The surface that this nanobody covers is a patchwork of helices, loops and short stretches of strand, where aromatic side chains lie among acidic and basic ones. It belongs to a 4'-phosphopantetheinyl transferase superfamily protein from Eubacteriales. Every structure here is a computational estimate, as is every gain, loss or lack of change.

The target sequence is: MISQEIEHLIELNMESLKNYIDLNYALVDMGKIHEKLQISDSQYLSLLSEREVEYLEEFKIYKKKLQWLCGRYAVKKALFKYKIFKKSIVDLNSVDVLKGADSAPYIHQYPNINVSITHSFPYCIGVVSENNIGVDVEKIFKVENSLINFFFSDREKSILSKGTTLHERNVQAIKYWTRKEAISKFLRLGMNMDFKKLDTVDDELQIGDYKIKLFSFVYKDCCLSLALPCSESFK

The starting nanobody is: QVQLVESGGGLVQPRGSLRLSCAASGFLADAILLSWYRQAPGKEREMVSTIRVETGGINYSDSVKGRFTISRDNAKNTVYLHMNSLKPEDTAVYYCNALSDTESPWGQGTQVTVSS

Backbone model:
């Protein structure tokens, strides 16, 4: 279950991003969906298209089934949130949120709308936009030095070595990690991106022809980062 | 509980090749990273290669880049490390690891020895 305080803060932060760039989002509590599925599964499973159900049936682990369902639900809520919120469940199951050959999610019926999905139990977030976007959420955990040495730039490692507590160091490491994952989703280069060469200390960076703005939010038990296009209208 | 078992190690001549396998008794779907580490005598354990599970992104340490290839077979719940152009400095015990936010199980390791 997501705490009411953290849920509220995520929603405030994500709503503020709508003023920065045209996007829509939805936060889904996978813990709440899990509980409802133990009582009755027909309410949420009817939200899936036939193609999405076919993927669901191929997963052998319940946790993967839950992640698939919640991810599709989050994208559909984000897509229909303010224009089609009152549409019937049948209308939602007419939309196919699938995985392409690059493992990136896409909406079959709306190929011009980009999608990013992230989950770290109980958090599930879907974001949609005509712009490139990437999102990543991660629960805060102990980050071993081997991971830091392998994935982080020299400047990021230097900042991490100056932390005053192990917890503060773990939070900062997870923040950098979520920034790197968000960038990889923004660029659709997840398989081939070398995280060690990617410096995420600054909130703005240039990769090839892309100017990227990073937004990061730290909550009590998780970090959330987004990679969005830079807006030249800000000073 | 996930158990990881490495196999495929052995004695090999320089410039030789080996394929390591890591079989999981449970599903690796919860992992954030699937990794190969190695530990040479008298040295600390070091990360060699990883797969970032959500995106499928693959990374290598500079010391093995271009010589080693990591892959996985989801149907067999197995991770592989193809090692080519082996050098005496690749001699180590190789370990498989699956990192999640709640646990980080390790295999028992498989010895790779590259003769001089």
């Amino acid at each position: 279950m997501i705490s009411q305080e953290i849920e509220h803060l995520i929603e405030l932060n994500m709503e503020s991003l709508k003023n920065y760039i045209d996007l829509n989002y939805a936060l889904v509590d996978m813990g709440k969906i899990h509980e409802k599925l133990q009582i009755s599964d027909s309410q949420y499973l009817s939200l899936l298209s036939e193609r999405e159900v076919e993927y669901l049936e191929e997963f052998k682990i319940y946790k993967k089934k839950l992640q698939w369902l919640c991810g599709r639900y989050a994208v559909k809520k984000a897509l229909f949130k303010y224009k089609i919120f009152k549409k019937s469940i049948v209308d939602l199951n007419s939309v196919d949120v699938l995985k392409g050959a690059d493992s990136a999610p896409y909406i079959h019926q709306y190929p011009n709308i980009n999608v990013s999905i992230t989950h770290s139990f109980p958090y599930c977030i879907g974001v949609v936009s005509e712009n490139n976007i990437g999102v990543d959420v991660e629960k805060i955990f102990k980050v071993e030095n081997s991971l830091i040495n392998f994935f982080f730039s020299d400047r990021e490692k230097s900042i991490l070595s100056k932390g005053t507590t192990l917890h503060e160091r773990n939070v900062q490491a997870i923040k950098y990690w979520t920034r790197k994952e968000a960038i990889s989703k923004f660029l659709r280069l997840g398989m081939n991106m070398d995280f060690k060469k990617l410096d995420t200390v600054d909130d703005e960076l240039q990769i090839g022809d892309y100017k990227i703005k990073l937004f990061s939010f730290v909550y009590k038990d998780c970090c959330l980062s987004l990679a969005l296009p830079c807006s030249e209208s800000f000073k | 509980q996930v158990q990881l078992v490495e196999s495929g190690g052995g004695l090999v001549q320089p410039r030789g090749s080996l394929r390591l396998s890591c079989a999981a008794s449970g599903f690796l779907a919860d992992a954030i990273l699937l990794s190969w580490y190695r530990q040479a005598p008298g040295k600390e354990r070091e990360m060699v290669s990883t797969i970032r599970v959500e995106t499928g992104g693959i990374n290598y340490s500079d010391s093995v880049k271009g010589r080693f290839t990591i892959s996985r077979d989801n149907a067999k719940n197995t991770v592989y490390l193809h090692m080519n152009s082996l050098k005496p400095e690749d001699t180590a015990v190789y370990y498989c690891n699956a990192l999640s936010d709640t646990e980080s199980p390790w295999g028992q390791g498989t010895q790779v020895t590259v003769s001089s």

Numbering runs sequentially along each chain, with no antibody scheme. Every replacement is in the binder, and each variant is compared with the parent sequence, the best design up to that point.

What does Ser104Gln do in CDR3, where the serine has no stable contact with the target? The variant ranks about level with the parent sequence, which is kept. Glutamine reaches the backbone of target Lys142, but this peripheral hydrogen bond seems to add little.

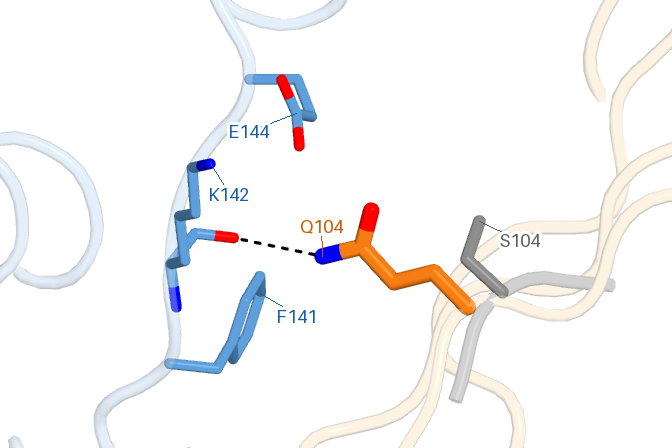
Ser104Gln near Phe141, Lys142 and Glu144, with the old side chain gray, the new one orange and target residues blue. Throughout, dashed lines are the polar contacts of just the one model drawn; the text goes by what most predictions agree on, which may be fewer bonds.

How does Ile32Lys + Thr102Glu fare, given that Ile32 in CDR1 rests against target Glu138, Phe141 and Trp177, while Thr102 in CDR3 has no lasting partner? The modelled interaction gets stronger, and this becomes the parent sequence. Lys32 trades the packing for a salt bridge with Glu138, and Glu102 stays unengaged. Charge pairing is the likely benefit, although the two replacements are not tested apart.

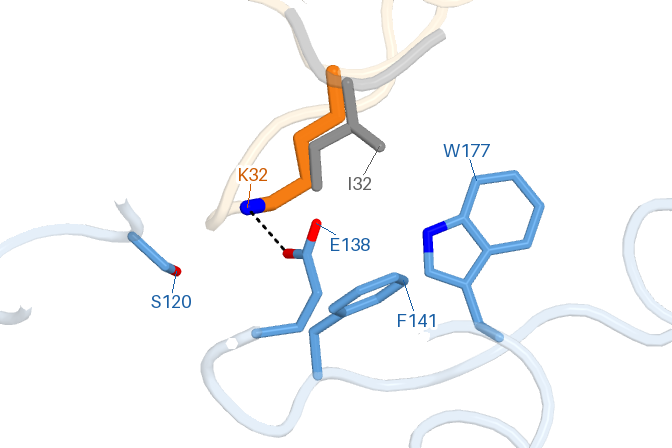
Ile32Lys with target Ser120, Glu138, Phe141 and Trp177.

Does Ser104Gln matter on this new background, where the serine still lacks a partner? The ranking hardly moves, so serine stays. Glutamine only grazes target Phe141 and Lys142.

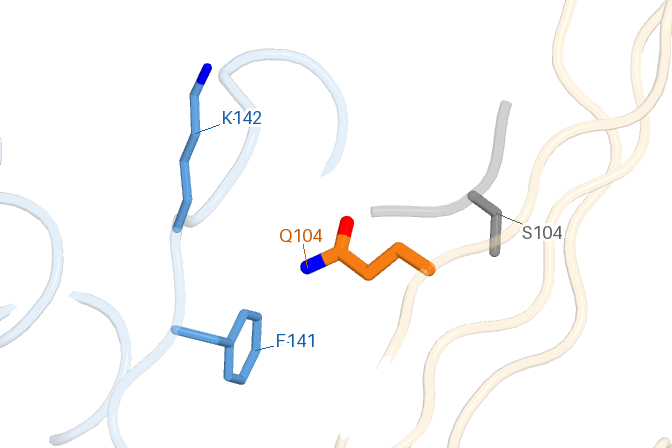
Ser104Gln beside target Phe141 and Lys142.

What follows from Asp30Gly + Lys32Ser in CDR1, where Asp30 leans on target Lys63 and Lys32 pairs with target Glu138? This variant ranks lower and is dropped. Gly30 merely brushes target Lys63 and Gln67, and Ser32 scarcely reaches Glu138. Losing the salt bridge is a plausible cause, though glycine may also loosen the loop.

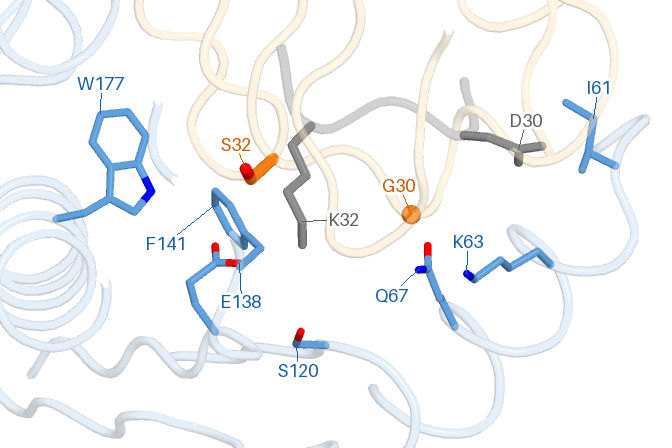
Asp30Gly + Lys32Ser with target Lys63, Gln67 and Glu138.

Glu103 in CDR3 holds no steady contact, so what comes of Glu103Gln? The modelled interaction is essentially unchanged, and the parent sequence stands. Glutamine finds no partner either, suggesting that this charge matters little.

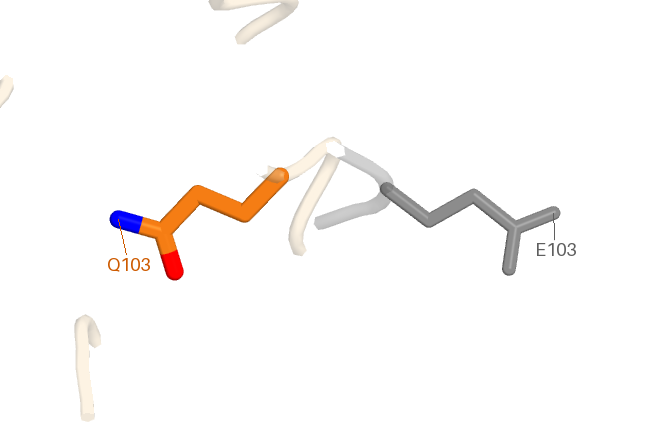
Glu103Gln, with the old binder overlaid on the new pose and no target residue near enough to draw.

What about Glu54Asn in CDR2, where the glutamate forms a salt bridge with target Lys185 but also sits near the like-charged target Asp136? The two designs rank about equally, and glutamate remains. Asparagine hydrogen-bonds to target Glu181 instead. Removing an attraction and a repulsion together may roughly cancel out.

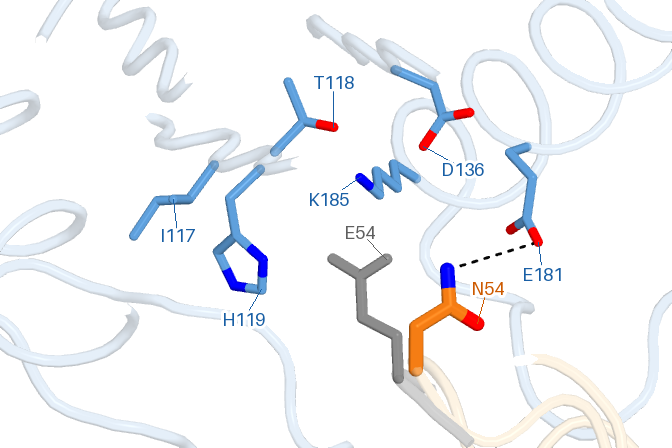
Glu54Asn among target Asp136, Glu181 and Lys185.

How does Lys32Tyr + Gly57Tyr compare, when Lys32 pairs with target Glu138 and Gly57 in CDR2 just skims target Gly190 and Met191? The modelled interaction gets much weaker, and neither replacement is kept. Tyr32 touches and hydrogen-bonds to Glu138, but has no charge to offer. Tyr57 lies against target Asn192 and Met193 and bonds to the backbone of Met193 and Asp194, while binder Arg52 loses its bond to Gly190. These new contacts apparently cannot offset the lost charge pair or the added bulk.

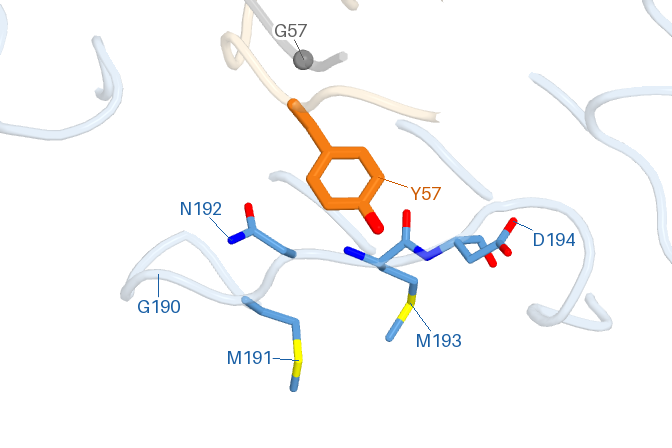
Gly57Tyr along the target loop from Gly190 to Asp194.

Leu33 in CDR1 touches target Phe151, and Thr50 in CDR2 touches both Phe150 and Phe151. Where does Leu33Ile + Thr50Tyr land? It ranks far lower and is set aside. Ile33 meets Phe151 and target Trp177, and Tyr50 still meets both phenylalanines. However, binder Arg52 leaves Trp177, binder Asn59 leaves Phe151, and binder Asp101 nears the like-charged target Glu138. The large ring may crowd its neighbours, though isoleucine's branched shape could share the blame.

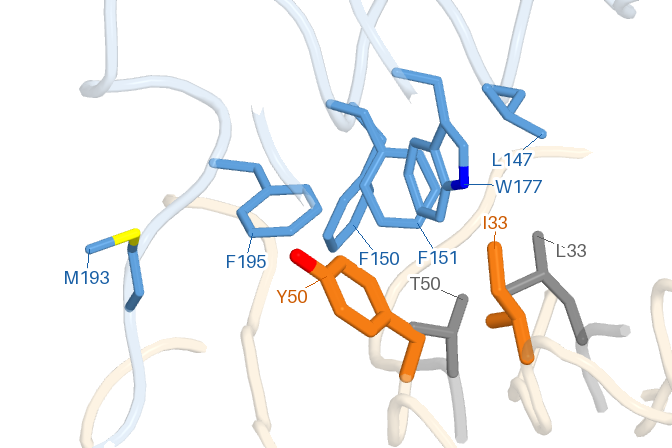
Leu33Ile + Thr50Tyr with target Phe150, Phe151, Trp177 and Phe195.

And Thr50Ser alone, at that same site against target Phe150 and Phe151? The modelled interaction gets stronger, making this the parent sequence. Ser50 retains the Phe150 contact, and binder Met47 now reaches Phe151. Binder Tyr37 also regains contact with target Ser146, and binder Asp30 its salt bridge to target Lys63. Shedding a methyl group may let the framework settle closer to the target.

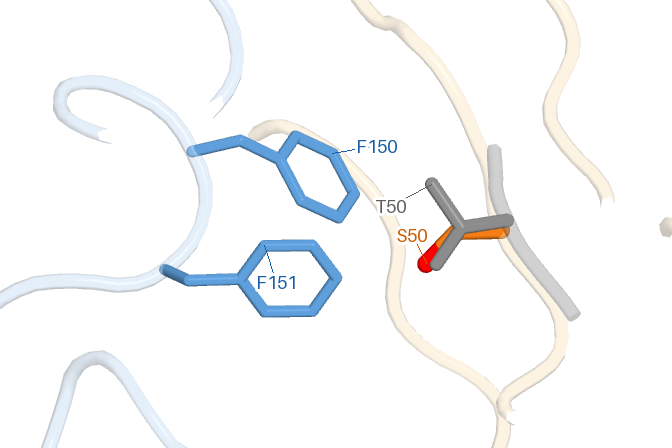
Thr50Ser facing target Phe150 and Phe151.

What is the effect of Phe27Trp + Asp30Gln in CDR1, where Phe27 lies on target Lys60 and Ile61 and Asp30 pairs with target Lys63? There is no clear change in rank, so the parent sequence holds. Both new side chains rest on Ile61. The salt bridge to Lys63 is gone, which suggests it is dispensable or that the new packing compensates.

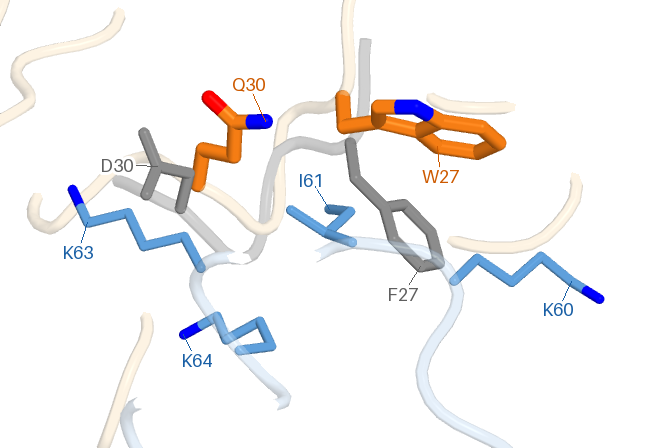
Phe27Trp + Asp30Gln near target Lys60, Ile61, Lys63 and Lys64.

How about Phe27Met + Lys32Gln, with Phe27 on target Lys60 and Ile61, and Lys32 in its salt bridge to target Glu138? The modelled interaction weakens, and the variant is discarded. Met27 keeps the Ile61 contact, while Gln32 offers Glu138 only a neutral hydrogen bond. Each variant lacking the lysine since its arrival has ranked lower, which points to the charge, though each carries a second replacement.

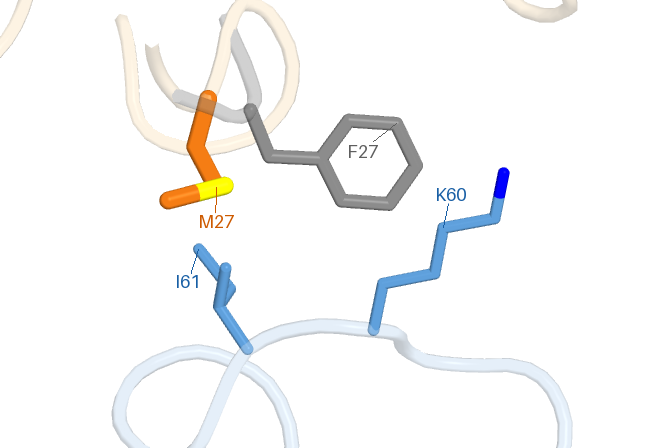
Phe27Met beside target Lys60 and Ile61.

In CDR2, Thr55 sits against target Gly190, and Gly57 lightly touches Gly190 and Met191. What does Thr55Ser + Gly57Asp bring? It ranks higher and takes over as the parent sequence. Ser55 has no stable contact, but Asp57 nestles against target Asn192 and hydrogen-bonds to the backbone of Met193. Binder Ile58 and Asn59 add hydrogen bonds to this loop, and binder Arg52 regains a salt bridge with target Glu181. Tyrosine at 57 also bonded to Met193, so any benefit may lie in aspartate's compact fit and its neighbours' bonds. Ser55 may contribute too.

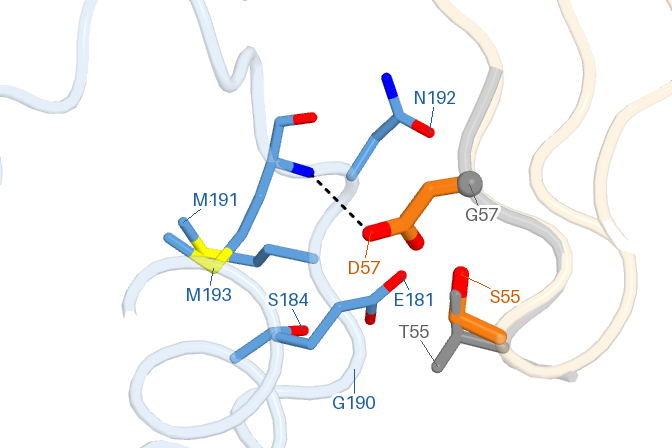
Thr55Ser + Gly57Asp with target Glu181, Gly190, Asn192 and Met193.

With CDR2 altered and Ser104 still free of the target, what does Ser104Gln do now? Again the modelled interaction stays much the same, and serine is retained. The glutamine makes no lasting contact.

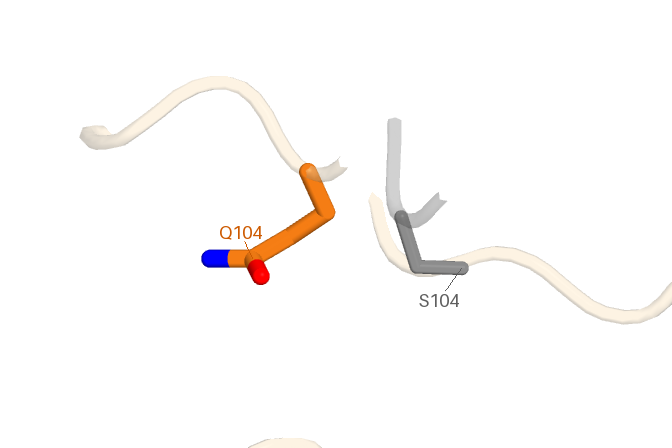
Ser104Gln, with no target residue close enough to show.

What happens with Leu28Thr + Ala31Val, at CDR1 sites that have no steady hold on the target? The variant roughly ties with the parent sequence and is not adopted. Thr28 grazes target Ile61, and Val31 remains unengaged. Binder Asp30 gains a hydrogen bond to target Gln67 while binder Ala29 loses one to target Lys64, perhaps an even trade.

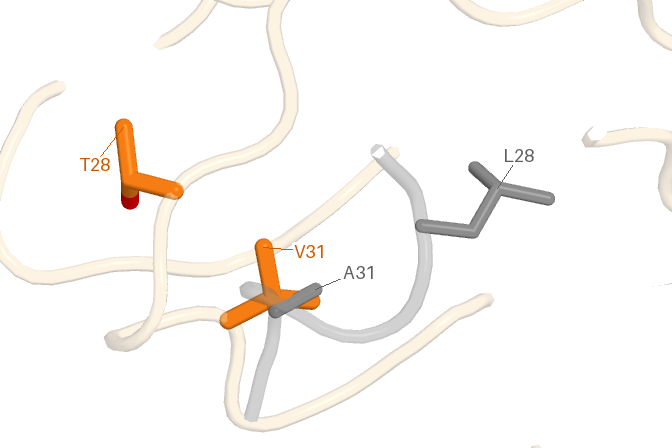
Leu28Thr + Ala31Val, with the old binder superimposed on the new pose and no target residue in drawing range.

Does Leu28Thr, replacing that unengaged leucine, behave differently by itself? It too ranks about the same, leaving the parent sequence in place. Threonine forms no stable contact, so this site probably contributes little.

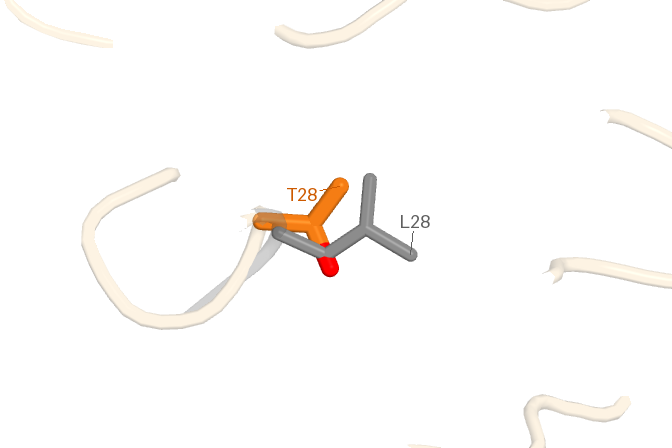
Leu28Thr, with no target residue near enough to appear.

What results from Leu33Trp + Glu54Trp, where Leu33 touches target Phe151 and Glu54 now only skirts target Ser103, Ile117 and Lys185? The modelled interaction gets weaker, so both replacements are left behind. Trp33 spreads over target Phe151, Trp177 and Phe195 and hydrogen-bonds to target Glu181, while Trp54 leans on Lys185. Binder Arg52 loses its packing with Trp177 and Phe195, so Trp33 may be displacing a better occupant, although Trp54 could also be responsible.

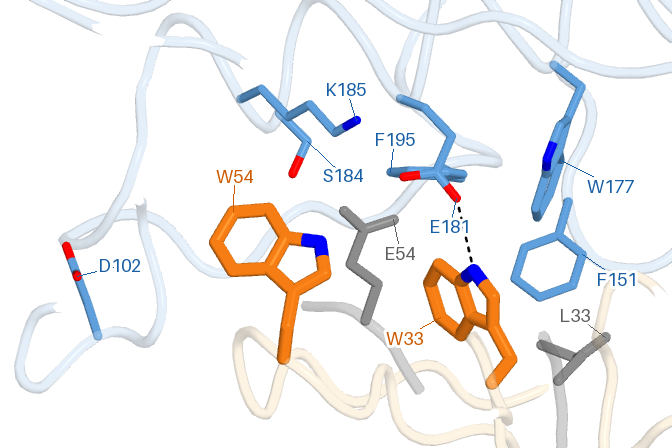
Leu33Trp + Glu54Trp with target Phe151, Trp177, Glu181, Lys185 and Phe195.

The best design overall carries Ile32Lys + Thr50Ser + Thr55Ser + Gly57Asp + Thr102Glu. It ranks far higher than the starting nanobody, and its interface is predicted with confidence.

Its sequence is: QVQLVESGGGLVQPRGSLRLSCAASGFLADAKLLSWYRQAPGKEREMVSSIRVESGDINYSDSVKGRFTISRDNAKNTVYLHMNSLKPEDTAVYYCNALSDEESPWGQGTQVTVSS

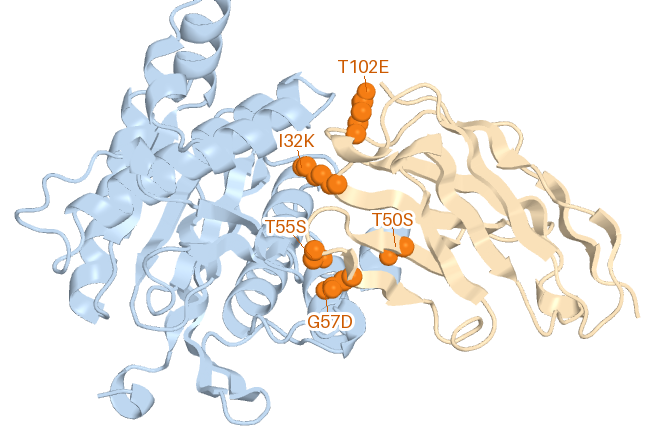
The final complex, with the target pale blue, the binder pale orange and side chains that differ from the start as orange spheres.

For this target, the predictions favor a positive side chain at binder position 32, facing target Glu138, and a small serine at 50, with Leu33 and Met47 helping to cover target Phe150 and Phe151. They favor a compact aspartate at 57, which joins binder Ile58 and Asn59 in holding the target loop at Asn192 and Met193. Binder Arg52, never itself replaced, appears central, lying against target Phe151, Trp177 and Phe195 while pairing with Glu181. At the rim, binder Phe27, Tyr37 and Leu99 cover target Ile61, Ser146 and Phe141, respectively. The replacements tried at binder positions 28, 31, 103 and 104 make little difference.

The predictions argue against neutralizing position 32 and against large aromatic rings at 33, 50 or 57, although that evidence comes from paired replacements. Extra contacts seem to be a poor bargain when they disturb Arg52 or come with the loss of the salt bridge to target Glu138.